The starting design is a 65-residue minibinder that sits against the strands of a galectin from Laurasiatheria, possibly a single domain of that protein.

Target: MALQFEAFCAEGLAPGWSLLVQGHSDCEEDKFEINFLSEAGDIAFHIKPRFSSATMVGNAFQGGRWGQEDVSCTFPLVLGEPFEMEVSSDAQHFHVHAQEHKVLQFTHRHWPLAAITRVQVLSDHRLARVELARRA

Starting binder: QSKDDKVSFDPGDPKMSKAELKAKIEELLKEVKNPRVKKFLKEKYAEIDAAEEEDLEGYNVVVLQ

This is the structural model for those sequences.
């Protein structure tokens, strides 16, 4: 699974920054994920579509281990079709939309939020666009 | 009044070569003063330098202000 995009914001990405990813779901394997990381390298929020089970999975990796998975059966992605995913945040949650449907709400596990300075998009799918937006 | 800052990137078109990615980071390092951002950029430079060209296909990296 290839790293396609990475951004660094020293002031922090959560809350306020939203990530929009557009691409094509042309791989049958689960080869797409988005990670928001702390500056120290913990994964504050991991979001992964699982085409194999038709689920959207959220988790965090900190203290050297994965936490409990948040699993959503709202799965609007279709293999062979264009897709759009958006990850945004407020003071309490990360919010994930796929194909404009709300698919996951993830309560923050990593604090302080200002330490979440990195975002990575890993994909074997072909990406068409990555967009970061901050609301004032 | 709500104002949005927006940055858009097209990861695969046109793709940046390894040499172009390294040059981009070298230019960013000349402009950046924040030592945390410099550390990130130096780490990325080393990762890109060690990577195979095919592993960088479509790759981009940015620093947000």
């Amino acid at each position: 699974m290839a790293l396609q995009f990475e951004a660094f914001c020293a002031e922090g990405l959560a809350p306020g920054w939203s990530l929009l990813v557009q691409g094509h779901s042309d791989c049958e394997e689960d080869k797409f994920e988005i990670n928001f990381l702390s500056e120290a390298g913990d994964i504050a929020f991991h979001i992964k579509p699982r085409f194999s089970s038709a689920t959207m999975v959220g988790n965090a990796f900190q203290g050297g281990r994965w936490g409990q998975e948040d699993v959503s059966c709202t799965f609007p992605l279709v293999l062979g079709e264009p897709f759009e995913m958006e990850v945004s945040s407020d003071a309490q949650h990360f919010h994930v939309h796929a194909q404009e449907h709300k698919v996951l709400q993830f309560t923050h596990r990593h604090w302080p939020l200002a330490a979440i300075t990195r975002v990575q998009v890993l994909s074997d799918h072909r990406l068409a666009r990555v967009e970061l937006a901050r609301r004032a | 009044q709500s104002k949005d800052d927006k940055v858009s990137f097209d990861p695969g078109d046109p793709k940046m070569s390894k040499a172009e990615l390294k040059a981009k980071i070298e230019e960013l390092l000349k402009e950046v003063k924040n030592p945390r951002v410099k550390k990130f950029l130096k780490e990325k430079y080393a990762e890109i330098d060690a990577a195979e060209e095919e592993d960088l296909e479509g790759y981009n990296v940015v620093v947000l202000q």

The binder's first strand pairs with target V130, L132 and R134, its second with target Q4, E6 and F8, and its second helix covers target E6, F8 and A10. All structures and changes in binding are computed predictions, untested by experiment. Mutations are always in the binder, and each candidate is made from, and compared with, the best design so far.

## Candidate 1

Q: Binder D4 forms a salt bridge with target R135, F40 covers target E6 and F8, and Y59 touches target L3 and Q4. What follows from D to K at position 4, F to N at 40 and Y to M at 59?

A: Predicted affinity is lower. The lysine has no steady contact, the asparagine leaves target E6, and the methionine keeps only target L3. Lost charge pairing and aromatic cover may both contribute.

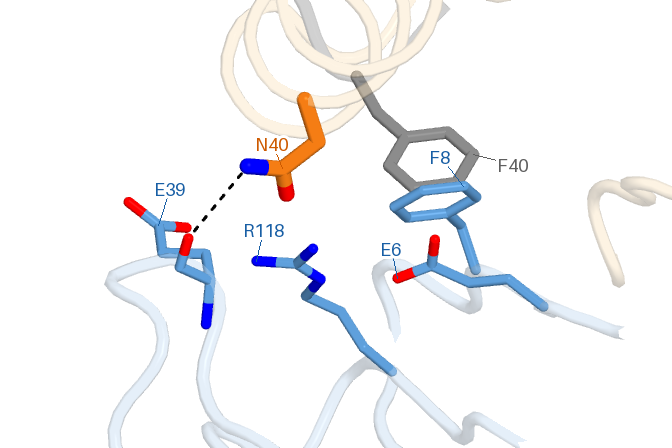
F to N at position 40 near target E6, F8 and E39, with the old side chain gray, the new orange and target residues blue. Here and below, any dashes link polar atoms that lie close in one sampled model; the description keeps to bonds found in a majority of the models.

## Candidate 2

Q: On the first strand, binder D5 forms a salt bridge with target R134, and S8 hydrogen-bonds to target E131. How do D to F at position 5 and S to T at 8 fare?

A: The pair outperforms in silico and is carried forward. The ring lies against target W17, L132, A133 and R134, and the threonine against target R129. Broad nonpolar contact probably outweighs the lost polar bonds, though neither mutation is tested alone.

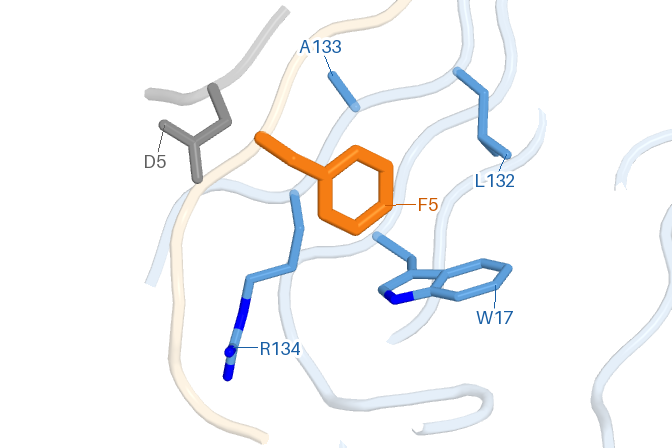
D to F at position 5, with target W17, L132, A133 and R134.

## Candidate 3

Q: Binder F5 now covers the patch around target W17, while second-strand L64 touches target C9. What about F to V at position 5 and L to T at 64?

A: Predicted affinity is far lower. Their backbone bonds survive, but the valine side chain reaches only target W17, and the threonine loses target C9. Both seem too short to replace the packing.

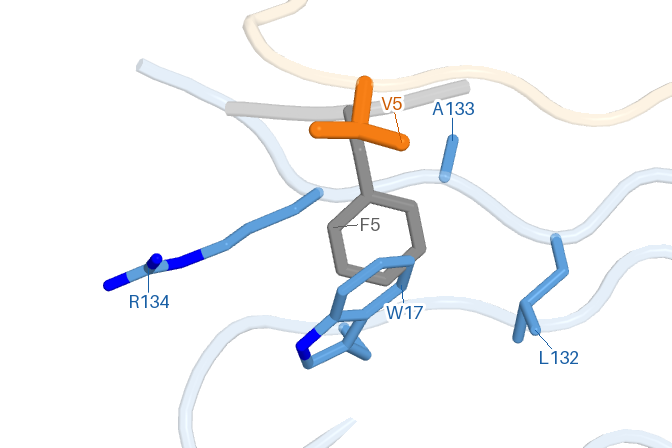
F to V at position 5, with target W17, L132, A133 and R134.

## Candidate 4

Q: Binder F9 rests on target F5 and V130, and V61 on target E6. What comes of F to R at position 9 and V to F at 61?

A: The prediction hardly moves, and neither is kept. Both retain those contacts, and the arginine hydrogen-bonds to target Q4. Its long hydrocarbon stem may stand in for the ring.

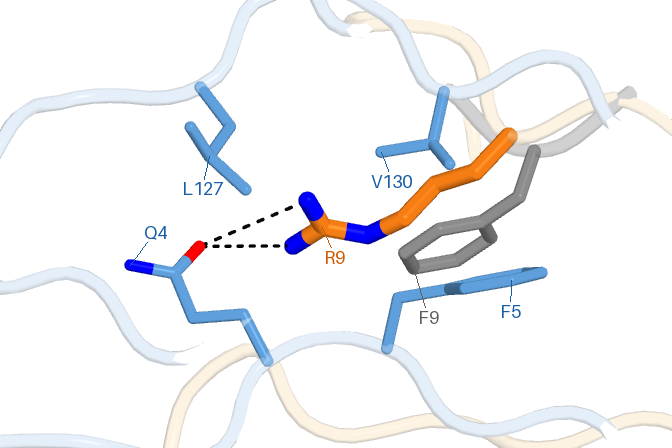
F to R at position 9, with target Q4, F5 and V130.

## Candidate 5

Q: Binder K6 forms a salt bridge with target E131, and N60 pairs through its backbone with target Q4 and E6. How do K to Q at position 6 and N to E at 60 compare?

A: They are disfavored by the calculation. The salt bridge becomes a hydrogen bond, and the glutamate touches target F5. Weaker charge pairing, or an acid near target E6, could be responsible.

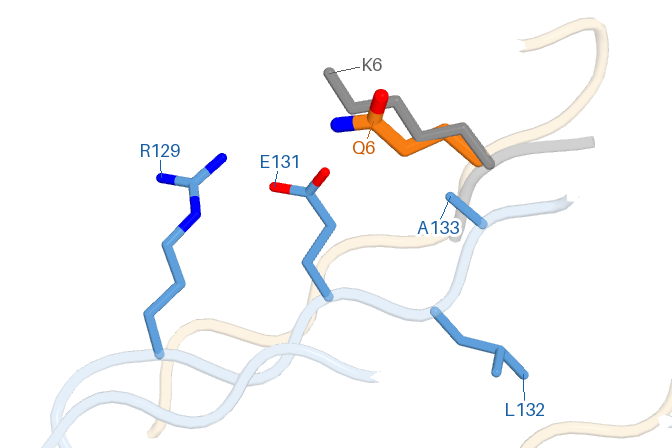
K to Q at position 6, with target R129, E131 and A133.

## Candidate 6

Q: Binder D4 contacts target R135 and A136, F5 covers the target W17 patch, and loop residue P11 touches target L127 through R129. What follows from D to Q at position 4, F to D at 5 and P to G at 11?

A: Predicted affinity is about level, so nothing is adopted. The ring's packing disappears, while the glycine gains a backbone bond to target A128, which may offset the loss.

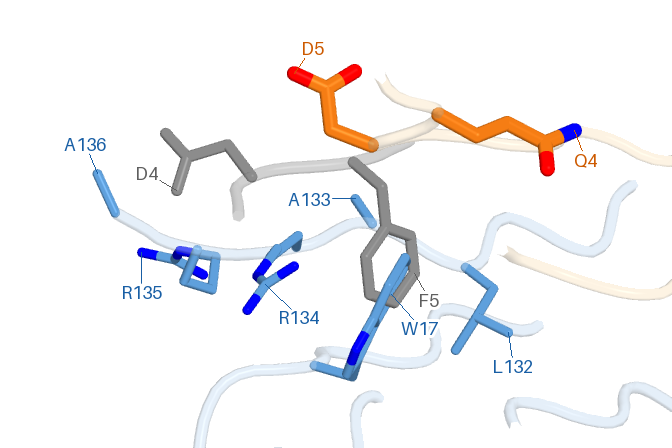
F to D at position 5 and D to Q at 4, with target W17, R134 and R135.

## Candidate 7

Q: Binder D4 and P11 sit as before, and loop residue K15 has no steady partner. What about D to N at position 4, P to G at 11 and K to P at 15?

A: This candidate is favored by the calculation and becomes the best design so far. The asparagine adds contact with target R134, the glycine backbone bonds to target R126 and A128, and the new proline rests on target R126. Glycine's flexibility and free backbone NH plausibly help, but the three share the credit.

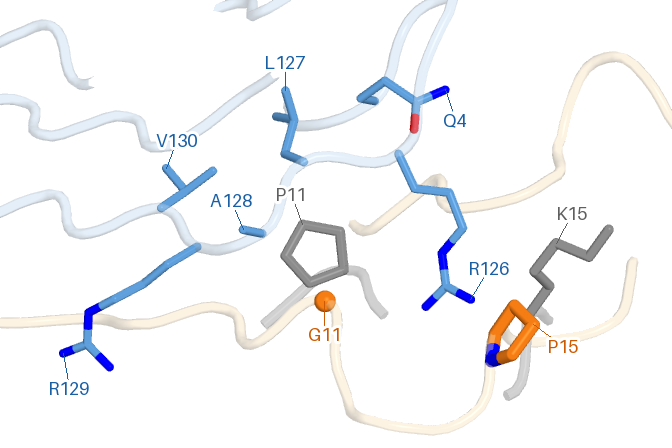
P to G at position 11 and K to P at 15, with target R126, L127 and A128.

## Candidate 8

Q: Binder N4 hydrogen-bonds to the backbone of target A136, and V7 lies against target L132. How do N to W at position 4 and V to M at 7 fare?

A: They underperform in silico. The tryptophan still touches target R134 and R135 but lacks that hydrogen bond, and the methionine holds target L132 by backbone alone. Either loss could matter.

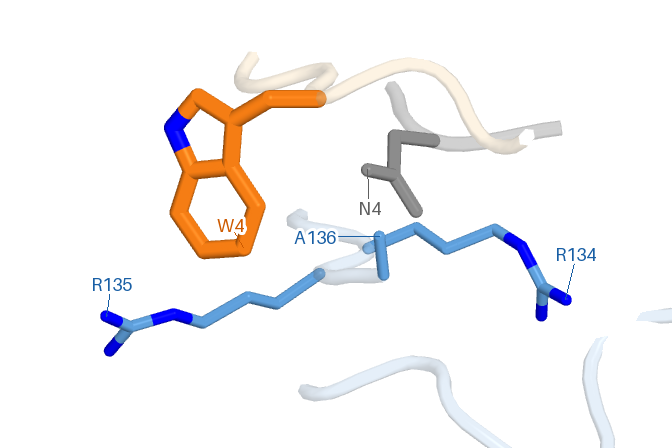
N to W at position 4, with target R134, R135 and A136.

## Candidate 9

Q: Binder F5 spans target W17 and L132 through R134, while N60 pairs with target Q4 and E6. What comes of F to Y at position 5 and N to S at 60?

A: Predicted affinity drops. The serine keeps the pairing, but the tyrosine loses target L132 and A133, perhaps because its hydroxyl suits this nonpolar patch poorly.

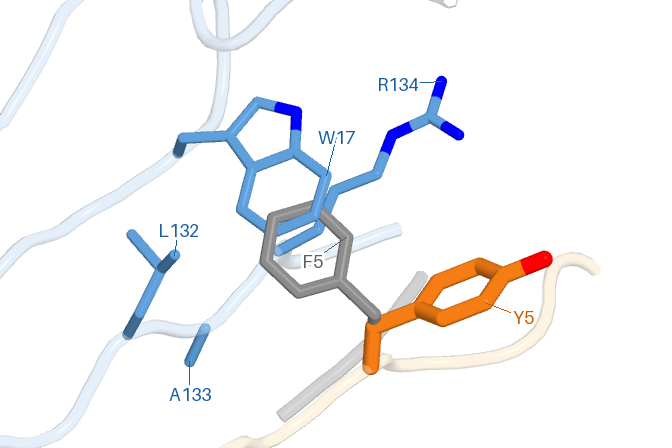
F to Y at position 5, with target W17, L132, A133 and R134.

## Candidate 10

Q: The backbone of binder D13 bonds to target R126, V37 touches target F8, and L64 touches target C9. What follows from D to E at position 13, V to A at 37 and L to I at 64?

A: The calculation finds little difference, and none is retained. All three contacts persist, suggesting that these positions tolerate modest changes.

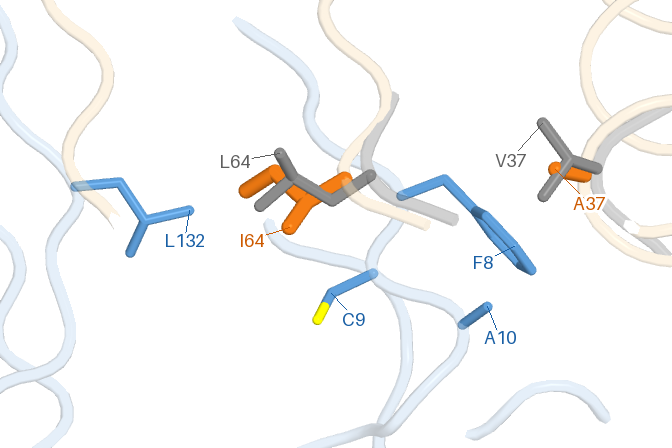
L to I at position 64 and V to A at 37, with target F8, C9 and A10.

## Candidate 11

Q: Binder K6 pairs its charge with target E131, F9 touches target F5 and V130, and Y59 hydrogen-bonds to target E6. What about K to M at position 6, F to I at 9 and Y to F at 59?

A: The result is roughly a tie in silico, and the set is dropped. The salt bridge and hydrogen bond go, the isoleucine keeps both partners, and the new ring also reaches target F5. New backbone bonds to target R134 and A136 may compensate.

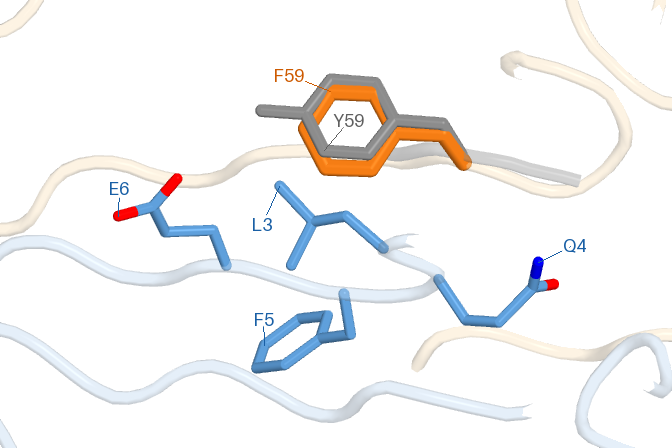
Y to F at position 59, with target L3, Q4, F5 and E6.

## Candidate 12

Q: On the first strand, binder T8 rests on target R129, and D10 grazes target A128. How do T to I at position 8 and D to E at 10 compare?

A: The calculation disfavors them. The glutamate gains a salt bridge with target R129, and the isoleucine shifts to target E131. Losses elsewhere, including binder F5's contact with target L132, may outweigh the new bridge.

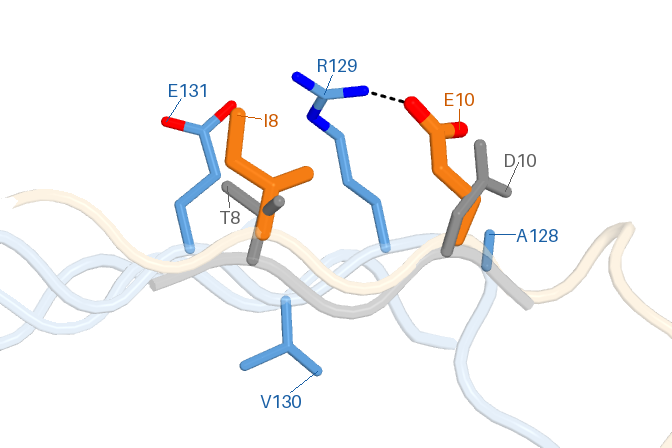
T to I at position 8 and D to E at 10, with target A128, R129 and E131.

## Candidate 13

Q: Binder N4 contacts target R134 through A136, D10 grazes target A128, and N60 pairs with target Q4 and E6. What comes of N to R at position 4, D to V at 10 and N to I at 60?

A: Predicted affinity is lower. The arginine bonds to the backbone of target R134 but leaves target R135, the valine makes only glancing contact, and the isoleucine adds target F5. Rearranged contacts near the binder's N-terminus may be the cost.

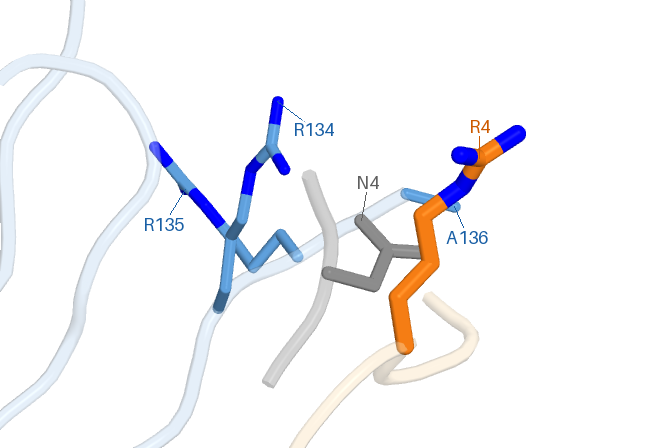
N to R at position 4, with target R134, R135 and A136.

## Candidate 14

Q: Binder E57 and N60 bond through their backbones to target Q4, and N60 and V61 contact target E6. What follows from E to T at position 57, N to Q at 60 and V to N at 61?

A: The candidate underperforms in silico. The pose shifts: the threonine touches target Q4, the glutamine loses steady contact, and binder N61 and V63 bond to target Q4 and E6 respectively. The second strand appears to slip out of register.

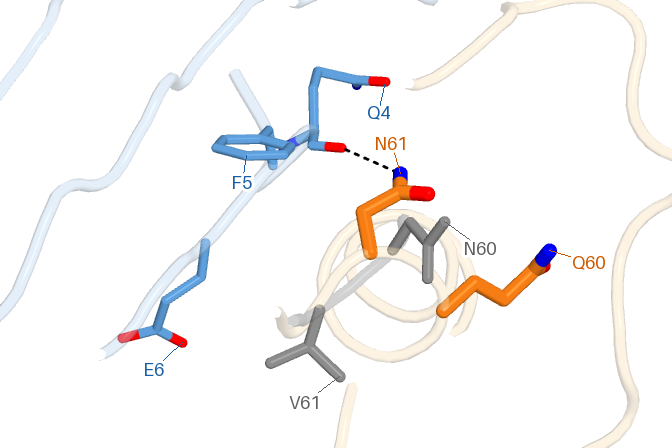
V to N at position 61 and N to Q at 60, with target Q4, F5 and E6.

## Candidate 15

Q: On the second strand, binder V62 touches target F5 and A7, and L64 touches target C9. How do V to Y at position 62 and L to I at 64 fare?

A: Predicted affinity is higher, and both are carried forward. The tyrosine lies on target F5, and the isoleucine keeps target C9. Binder F5 now reaches target C9, and binder V7 reaches target F5, suggesting tighter packing between the strands. Neither mutation is isolated, though the isoleucine also appears in the neutral candidate 10.

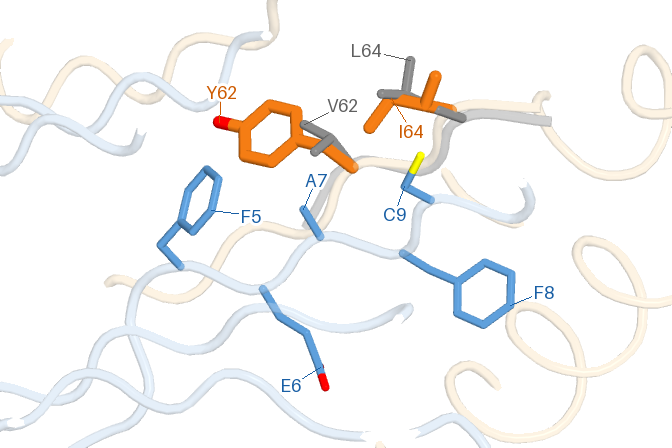
V to Y at position 62 and L to I at 64, with target F5, A7 and C9.

## Candidate 16

Q: Binder N34 skims target A10, V37 touches target F8, and Y62 lies on target F5. What about N to F at position 34, V to F at 37 and Y to M at 62?

A: They are strongly disfavored by the calculation. Binder F34 finds no steady partner, F37 adds target A10, and M62 adds target A7. These contacts do not explain so large a drop, though crowding at the helix or losing the tyrosine ring might.

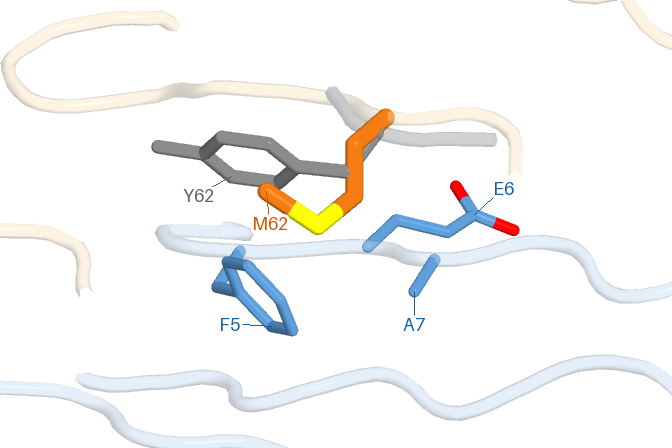
Y to M at position 62, with target F5, E6 and A7.

## Candidate 17

Q: Binder K44, on the second helix, forms a salt bridge with target E6, and V63 brushes target F8. What comes of K to R at position 44 and V to I at 63?

A: The pair underperforms in silico. Both contacts remain, and only binder F5's contact with target C9 is lost, leaving the cause unclear.

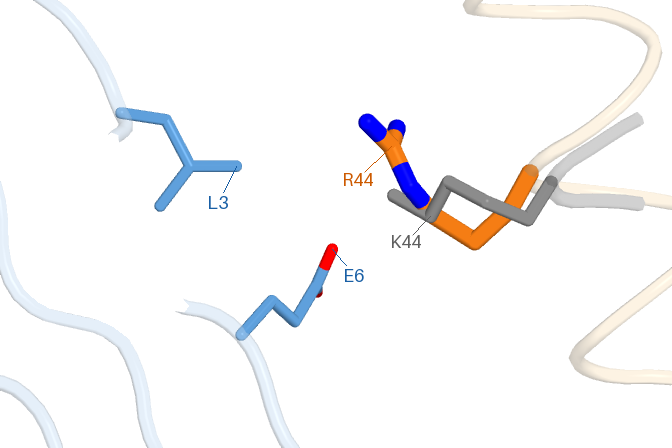
K to R at position 44, with target L3 and E6.

## Candidate 18

Q: Binder N4 contacts target R134 through A136, and V61 rests on target E6. How do N to W at position 4 and V to K at 61 compare?

A: Predicted affinity falls sharply. The tryptophan adds target A133 but loses the bond to target A136, and the lysine only skims target E6 despite their opposite charges. Both losses plausibly contribute.

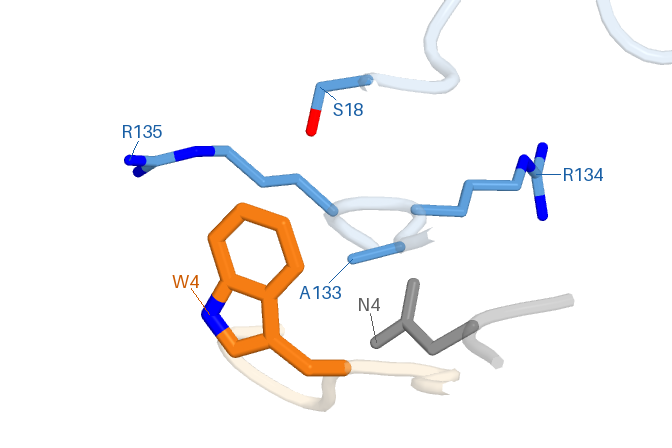
N to W at position 4, with the old binder overlaid on the new pose beside target A133, R134 and R135.

## Candidate 19

Q: Binder F5 covers target C9, W17 and L132 through R134, while G11 bonds to target R126 and A128. What follows from F to I at position 5 and G to P at 11?

A: This candidate underperforms by a wide margin in silico. The isoleucine side chain reaches only target W17, and the proline touches target L127 and A128 without either hydrogen bond. Both ends of the first strand probably loosen.

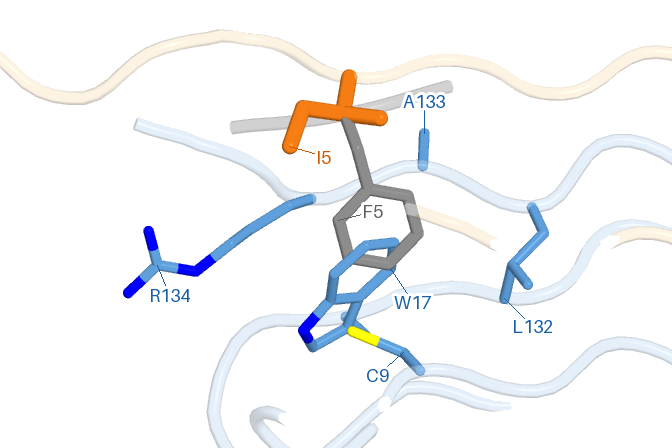
F to I at position 5, with target C9, W17, L132 and R134.

## What the target wants

Candidate 15 is the best design overall, with far higher predicted affinity than the start. It carries the new binder residues N4, F5, T8, G11, P15, Y62 and I64.

Final binder: QSKNFKVTFDGGDPPMSKAELKAKIEELLKEVKNPRVKKFLKEKYAEIDAAEEEDLEGYNVYVIQ

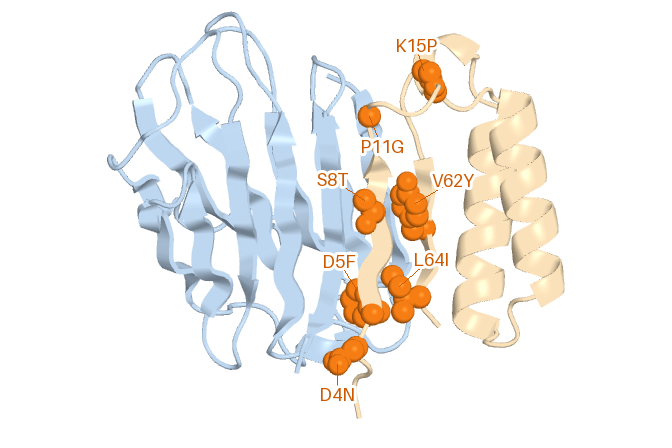
The final complex, with the target pale blue, the binder pale orange and side chains that differ from the start as orange spheres.

The predictions favor two binder strands paired with the target's backbone and supported by nonpolar packing. They prefer phenylalanine at position 5 against target W17 and L132, and tyrosine at 62 with isoleucine at 64 against target F5 and C9. In the loops, they favor asparagine at 4 beside target R134 through A136, and glycine at 11 with proline at 15 beside target R126. Position 9 appears to accept varied side chains that still cover target F5 and V130.

The calculation disfavors candidates with valine, isoleucine or tyrosine at 5, tryptophan or a positive charge at 4, polar residues at 40, 61 or 64, or replacements for binder N60. Because every candidate combines mutations, these preferences for single positions remain inferences.